The target was a Rap1a immunity protein domain-containing protein from Rhizobium.

Target sequence: MGPVMAILLLVGAVPVQAQQSDIWRMSNQQLLEALKGDAAPEITNPELRRQISYERGAAYVAGVADATDGKTWCIEGGVLIHELTDRVFSHLQTLAPEALPQNAAISVSAALSKSFPCKEK

Starting minibinder sequence: SAEELEEELVELYKEFRKRSGDKELLKQIEKKATELLEKVAKTDFSEKLKKSYREFLRLIRWRAAQEQKQ

Modelled complex:
Amino acid sequence: MGPVMAILLLVGAVPVQAQQSDIWRMSNQQLLEALKGDAAPEITNPELRRQISYERGAAYVAGVADATDGKTWCIEGGVLIHELTDRVFSHLQTLAPEALPQNAAISVSAALSKSFPCKEK
Amino acid sequence: SAEELEEELVELYKEFRKRSGDKELLKQIEKKATELLEKVAKTDFSEKLKKSYREFLRLIRWRAAQEQKQ
Repeated sequence: MGPVMAILLLVGAVPVQAQQSDIWRMSNQQLLEALKGDAAPEITNPELRRQISYERGAAYVAGVADATDGKTWCIEGGVLIHELTDRVFSHLQTLAPEALPQNAAISVSAALSKSFPCKEK
Repeated sequence: SAEELEEELVELYKEFRKRSGDKELLKQIEKKATELLEKVAKTDFSEKLKKSYREFLRLIRWRAAQEQKQ
């Protein structure tokens, strides 16, 4: 049996933190918390906190959906906003932990494209 | 009172969730949201809380007005 040298390798920390101080730019984690009802800490009434938190997340999703409608996702007829937020919420729940600090708009667009793909010509 | 106003906000949102294109309900929601905005302005709530309630009410009112046009 040869000598065993224990080489202590420093495992670099996965970069966890992007600065998320901007009110218009949401991370995947922030959008997930908003849609769960957890993102309005200033609201002391718990029922209103859940309602207001969700509507903030839904407004973000609606903004991305409107900007990309007919470009990266397509639907025939009308769609209710909760149908969009349900697909986005499900997608966000599949993300790996290292994706949670990333910008939510990319994930929203990906979720909508997956659920409502445009037809290829 | 503060508690009564917050209960009115909860009830407005419940009606908003049920709206489904009902134009009479949408008119009532818009009127109620306007009334509640005035009540919020007169409260002793913190400015941060007033801002959050105003934003919420303005969003509801705007959506109710837009959906009446469909």

Every structure and binding outcome here was predicted by modelling, not measured.

The first variant combined L9V in binder helix 1 with F56V and R63Q in helix 3. L9 had touched target L48, F56 had covered target Q51, I52 and E55, and R63 had formed a salt bridge with that glutamate. The prediction was for greatly reduced binding, with no reliable bound arrangement. Shrinking two hydrophobic groups while removing a charge probably withdrew too much support.

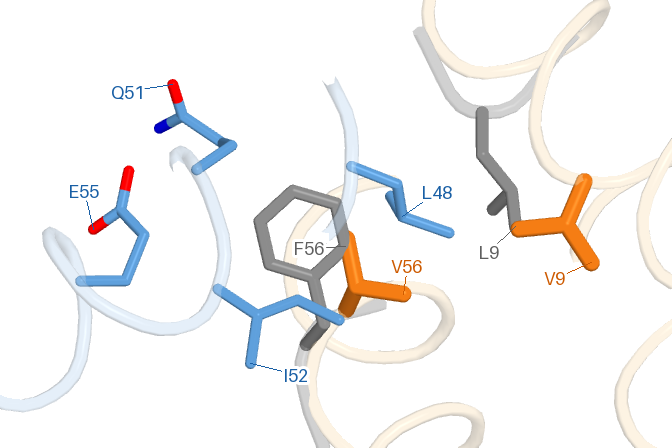
F56V and L9V near target L48, Q51, I52 and E55, with old side chains gray, new ones orange and target residues blue. These views use one predicted model apiece and draw its polar contacts as dashes; the text goes by what most predictions agree on, which may be fewer bonds.

E6L replaced a helix 1 glutamate lying against target L48. Relative to the starting design, it was computed to be worse. Leucine kept the same partner, so the contacts did not explain the loss.

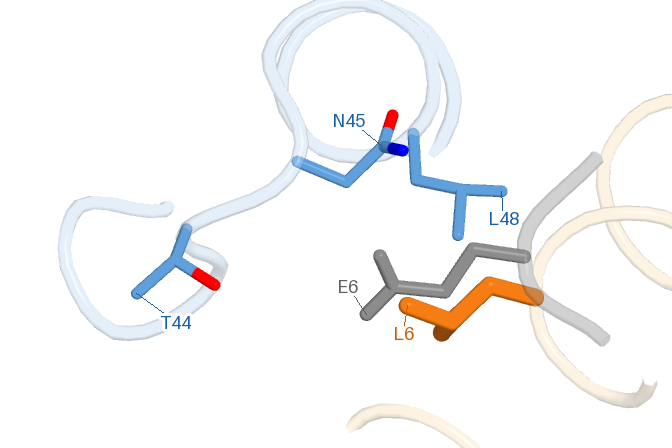
E6L beside target T44, N45 and L48.

E6K, L9D and L49F altered two neighbors of target L48 and a helix 3 leucine touching target I43. In short, far worse binding was expected. No dependable complex emerged; placing aspartate against a leucine was one plausible cost.

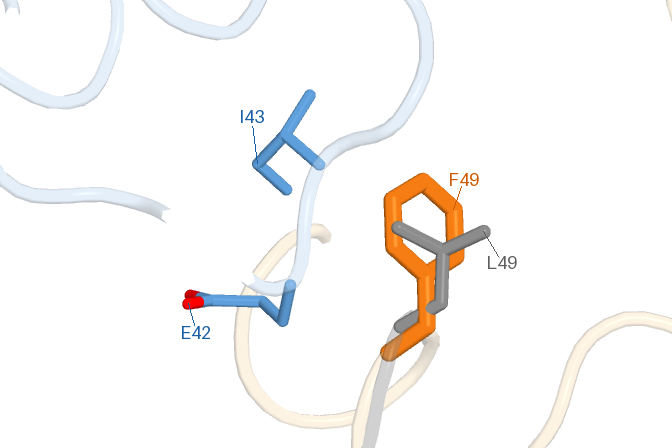
L49F overlaid on the earlier pose, near target E42 and I43.

E6W, V10F and L59F came next. Binder E6 and V10 had flanked target L48, V10 also reaching target E47, while L59 had grazed target E55. The predicted call was far worse, and the binder could not be placed with confidence. Three new aromatic groups may have been too bulky.

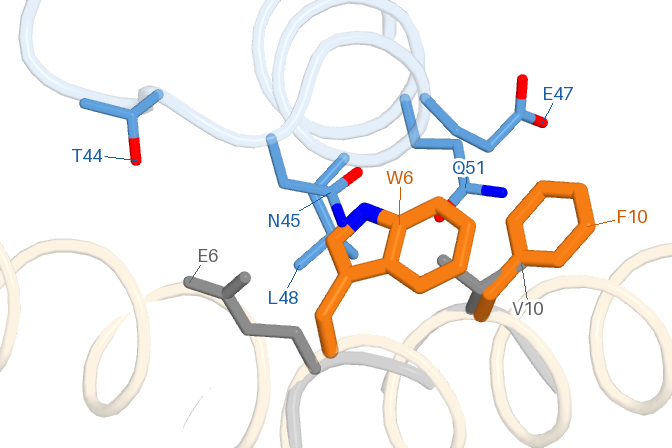
V10F and E6W on the earlier pose, with target T44, N45, E47, L48 and Q51.

S52E replaced a helix 3 serine hydrogen-bonded to target E42 and R56. It was predicted to reduce binding. Glutamate touched target I43 and formed a salt bridge with target R56, but also lay against target E42, where repulsion may have outweighed the gain.

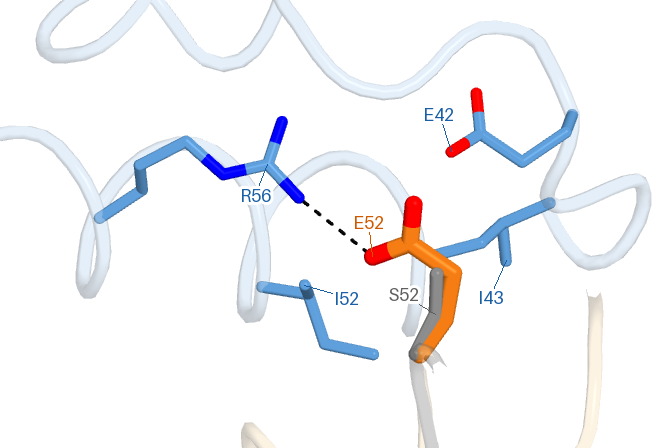
S52E among target E42, I43, I52 and R56.

V10Q changed the valine resting on target E47 and L48. Against the starting design, it was modelled as equivalent and was not retained. Glutamine kept target L48 and hydrogen-bonded to target N45, perhaps offsetting its lost contact with target E47 and that of binder F56 with target Q51.

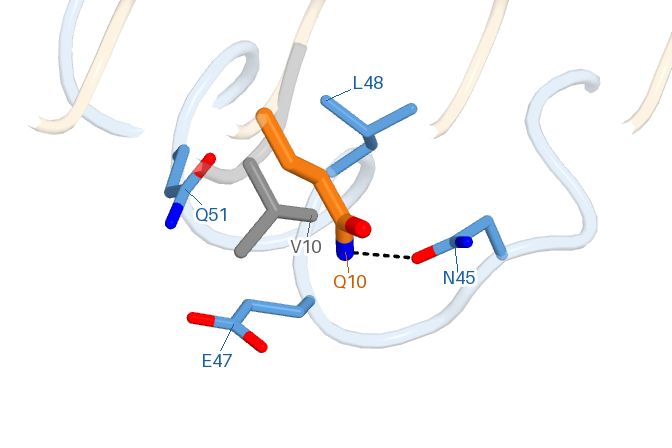
V10Q with target N45, E47, L48 and Q51.

K48R exchanged a helix 3 lysine lying on target E42. The expectation was essentially no change, and lysine stayed. Arginine added a salt bridge to the same glutamate, but competition from water can leave such pairs worth little.

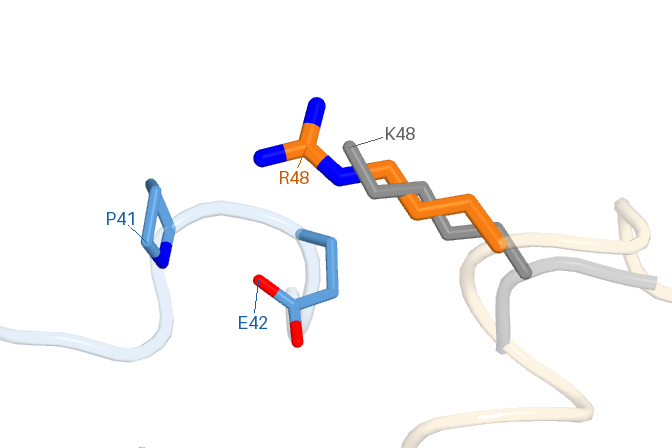
K48R near target P41 and E42.

F16Y added a hydroxyl to a helix 1 residue with no persistent target contact. The computed call was better, making this the best design so far. Tyrosine had no steady partner either, but binder L49 gained contact with target E42, and binder F56 with target L48. The benefit may have been indirect, through a shift in how the helices sat.

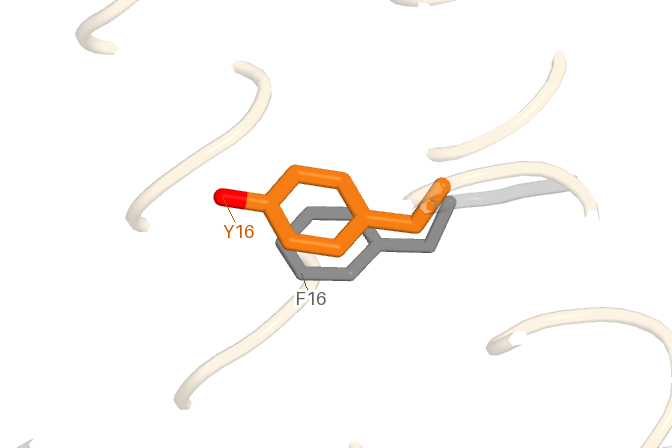
F16Y, with no target residue near enough to draw.

With F16Y carried forward, the next variant added Y13R, R17E and F56L. In helix 1, Y13 had touched target Q51 and hydrogen-bonded to target E55, while R17 had brushed target Y54 and H82. F56 had covered target L48, Q51, I52 and E55. Binding was predicted to fall sharply. Binder R13 paired with target E55, and the binder's own E55 with target R56, but E17 found no steady partner, L56 lost target L48 and Q51, and L49 lost target E42. New salt bridges apparently could not replace the lost packing.

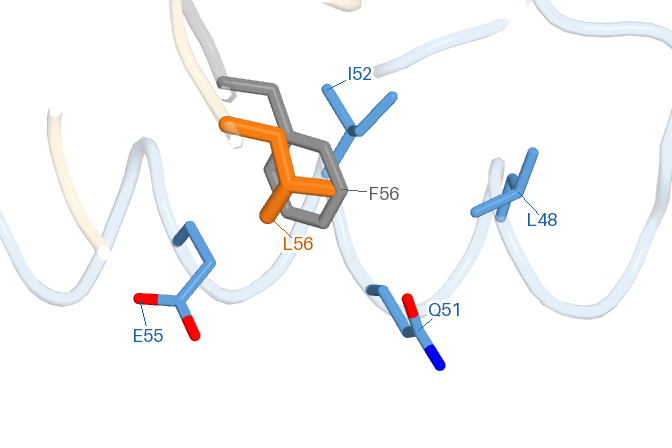
F56L facing target L48, Q51, I52 and E55.

Y53Q replaced a helix 3 ring nestled against target I43, L48 and I52. Compared with the best design so far, it was computed to be worse. Glutamine made no lasting contact, although binder E6 reached target N45. Uncovering the hydrophobic patch was the likely penalty.

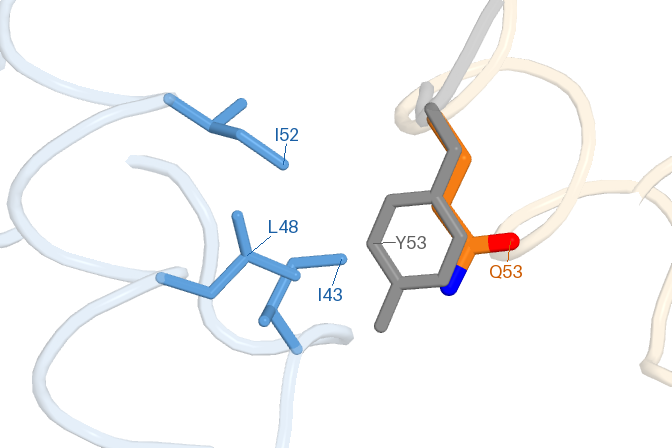
Y53Q opposite target I43, L48 and I52.

L9I, F56L and R63L changed a binder contact with target L48, the ring spanning target L48, Q51, I52 and E55, and the salt bridge to target E55. Much weaker binding was the forecast. No trustworthy pose remained, possibly because the ring and the charge were lost together.

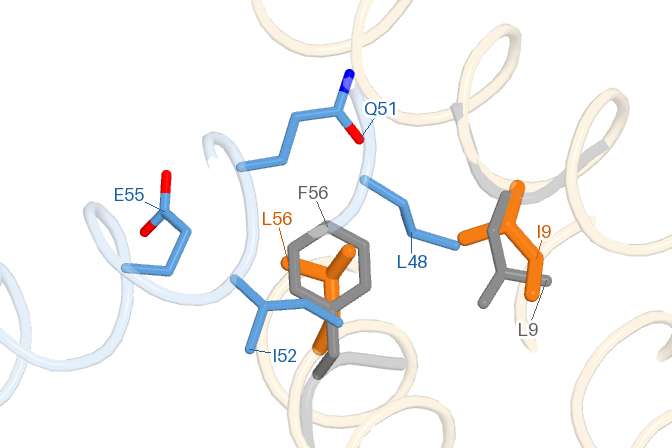
F56L and L9I with target L48, Q51, I52 and E55.

Another variant joined L9I to Y53W and R63P, at positions touching target L48, the hydrophobic patch and target E55, respectively. The predicted verdict was far worse, without a credible bound structure. Proline could have disturbed helix 3 while removing the salt bridge, and tryptophan may have fitted poorly.

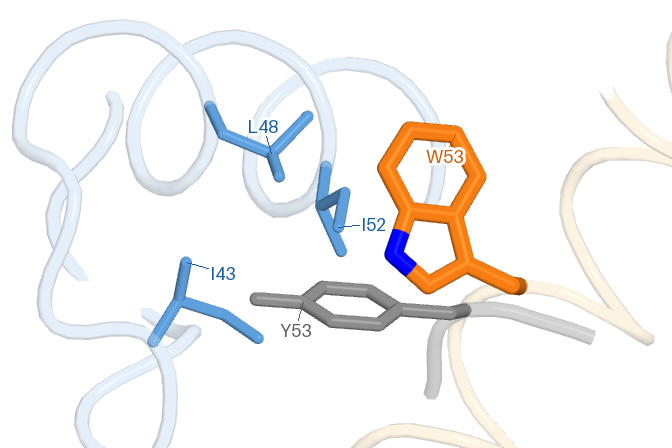
Y53W superimposed on the earlier pose, beside target I43, L48 and I52.

L9I was then combined with V10A and S52A. Binder L9 and V10 had touched target L48, with V10 also meeting target E47 and making a backbone hydrogen bond to target Q51; S52 had bonded to target E42 and R56. The variant was predicted to enhance binding, and all three mutations joined F16Y in the best design so far. I9 and A10 kept target L48, the backbone bond survived, and binder E6 gained target N45. A52 only skimmed target I43 and R56, and binder L49 lost target E42. Smaller side chains may have let the helices settle better, though no single mutation could be credited.

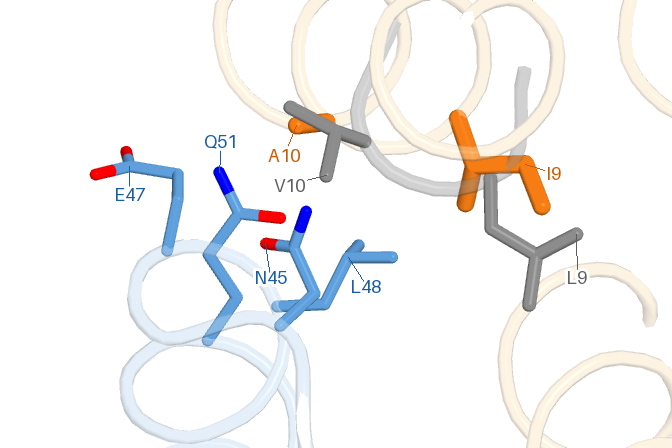
V10A and L9I near target N45, E47, L48 and Q51.

K48E reversed the binder charge next to target E42. Against the new best design, it was modelled as equivalent and was set aside. The contact persisted, suggesting, as K48R had, that charge mattered little here.

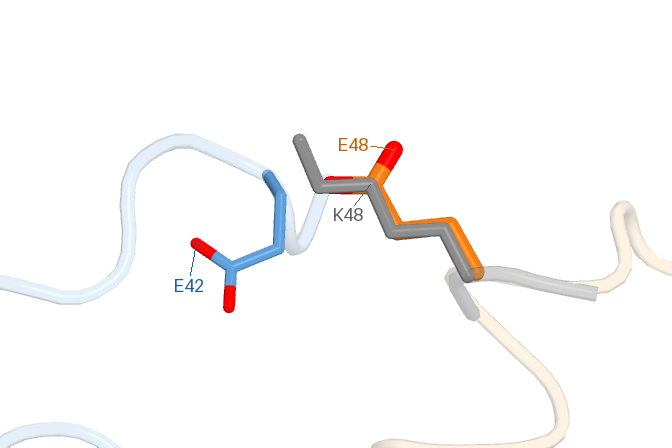
K48E beside target E42.

L49F, now alone, enlarged the leucine touching target I43. In brief, far poorer binding was expected. Phenylalanine touched both target E42 and I43, so lost contacts were not the explanation; the rigid ring may have suited the space badly.

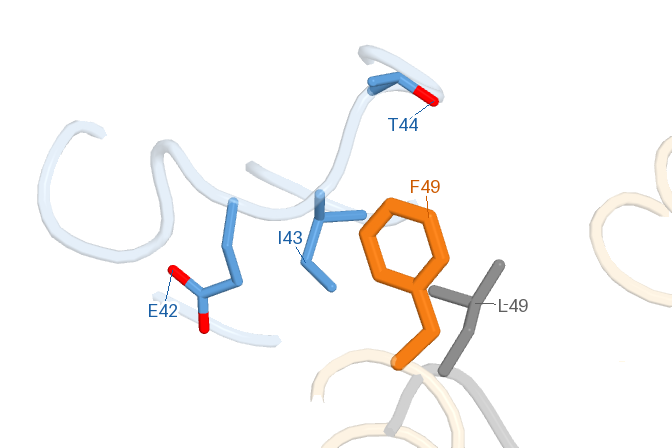
L49F with target E42, I43 and T44.

Y13K, K14E and R17G all fell in helix 1. Y13 had engaged target Q51 and E55, K14 had formed a salt bridge with target E47, and R17 now rested on target Y54 and H82. The computed call was far worse, with no reliable placement. Ring loss, charge reversal and a helix-weakening glycine could each have contributed.

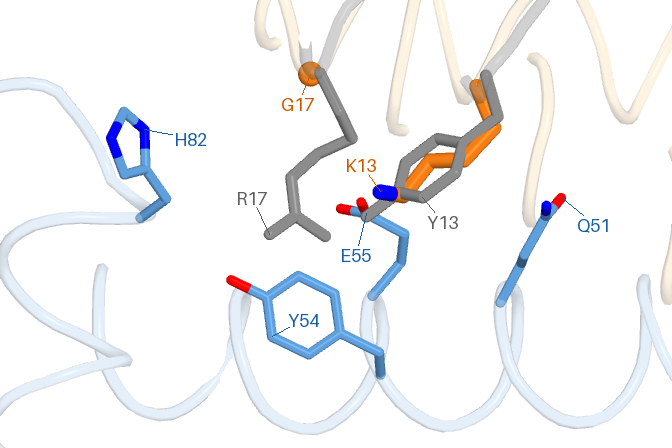
Y13K and R17G near target Q51, Y54, E55 and H82.

Y13A alone removed the ring lying on target Q51 and E55, along with its hydrogen bond to the latter. It was predicted to reduce binding greatly. Alanine made only a backbone hydrogen bond to target Q51. Binder R17 also engaged that glutamine, while A10 lost its bond to it and E6 left target N45. The tyrosine's combination of packing and hydrogen bonding seemed hard to replace.

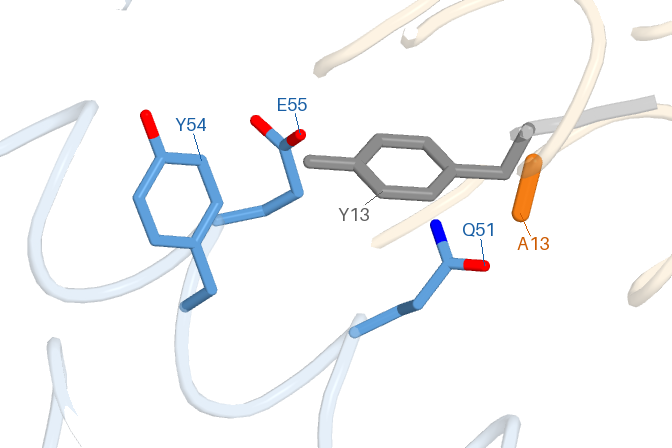
Y13A beside target Q51, Y54 and E55.

Y13E, R17F and Y53L changed the binder's partners for target Q51 and E55, target Y54 and H82, and the hydrophobic patch, respectively. Beside the best design so far, the variant was computed to be far worse. E13 touched target Q51 but approached the like charge of target E47, F17 had no stable contact, and L53 kept only target I43. Binder A10 lost its backbone bond, and new contacts from E6 to target I43 and T44 apparently could not compensate.

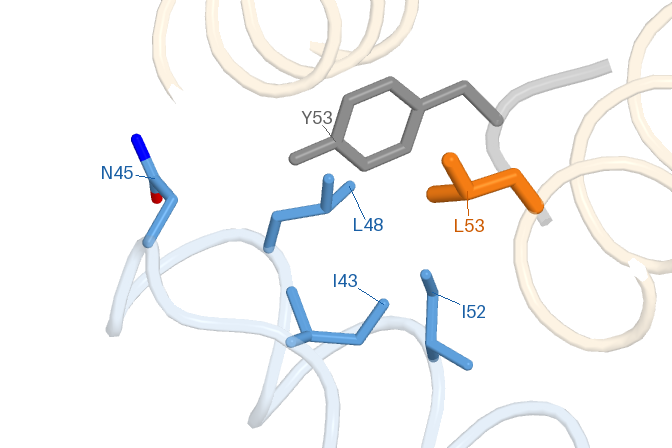
Y53L with target I43, N45, L48 and I52.

Y13N, L59N and R63F replaced three binder residues meeting target E55; Y13 had also touched target Q51, and R63 target I81. Weaker binding was the prediction. N13 kept target Q51, N59 only grazed the target, and F63 lay on target A58, A62 and I81. Binder E67 and Q70 gained hydrogen bonds to the backbone of target I81 and V79. These additions may have partly offset the lost bonds to target E55.

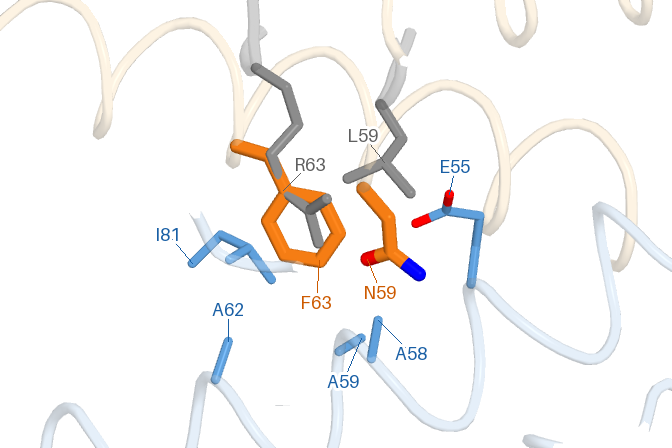
R63F and L59N near target E55, A58, A59, A62 and I81.

The best design overall carried L9I, V10A, F16Y and S52A. Its interface was modelled with confidence, and it was predicted to bind far better than the start.

Final sequence: SAEELEEEIAELYKEYRKRSGDKELLKQIEKKATELLEKVAKTDFSEKLKKAYREFLRLIRWRAAQEQKQ

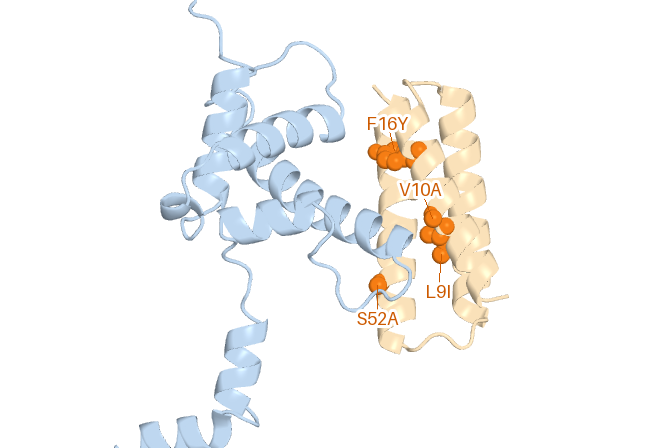
The final complex, with the target pale blue, the binder pale orange and the mutated side chains as orange spheres.

The predictions favored an interface built around three binder aromatics: Y53 on target I43, L48 and I52; Y13 on target Q51 and E55; and F56 bridging the two surfaces, though it was only ever changed alongside other residues. Binder R63 and K14 supplied positive partners for target E55 and E47, likewise without being tested alone. Around this core, the preferred design kept glutamate at binder position 6 and leucine at 49, took tyrosine at 16, and combined isoleucine at 9 with alanines at 10 and 52. Binder position 48 tolerated either charge. The predictions argued against removing the core rings, putting phenylalanine at 49 or glutamate at 52, and trading close packing for extra salt bridges.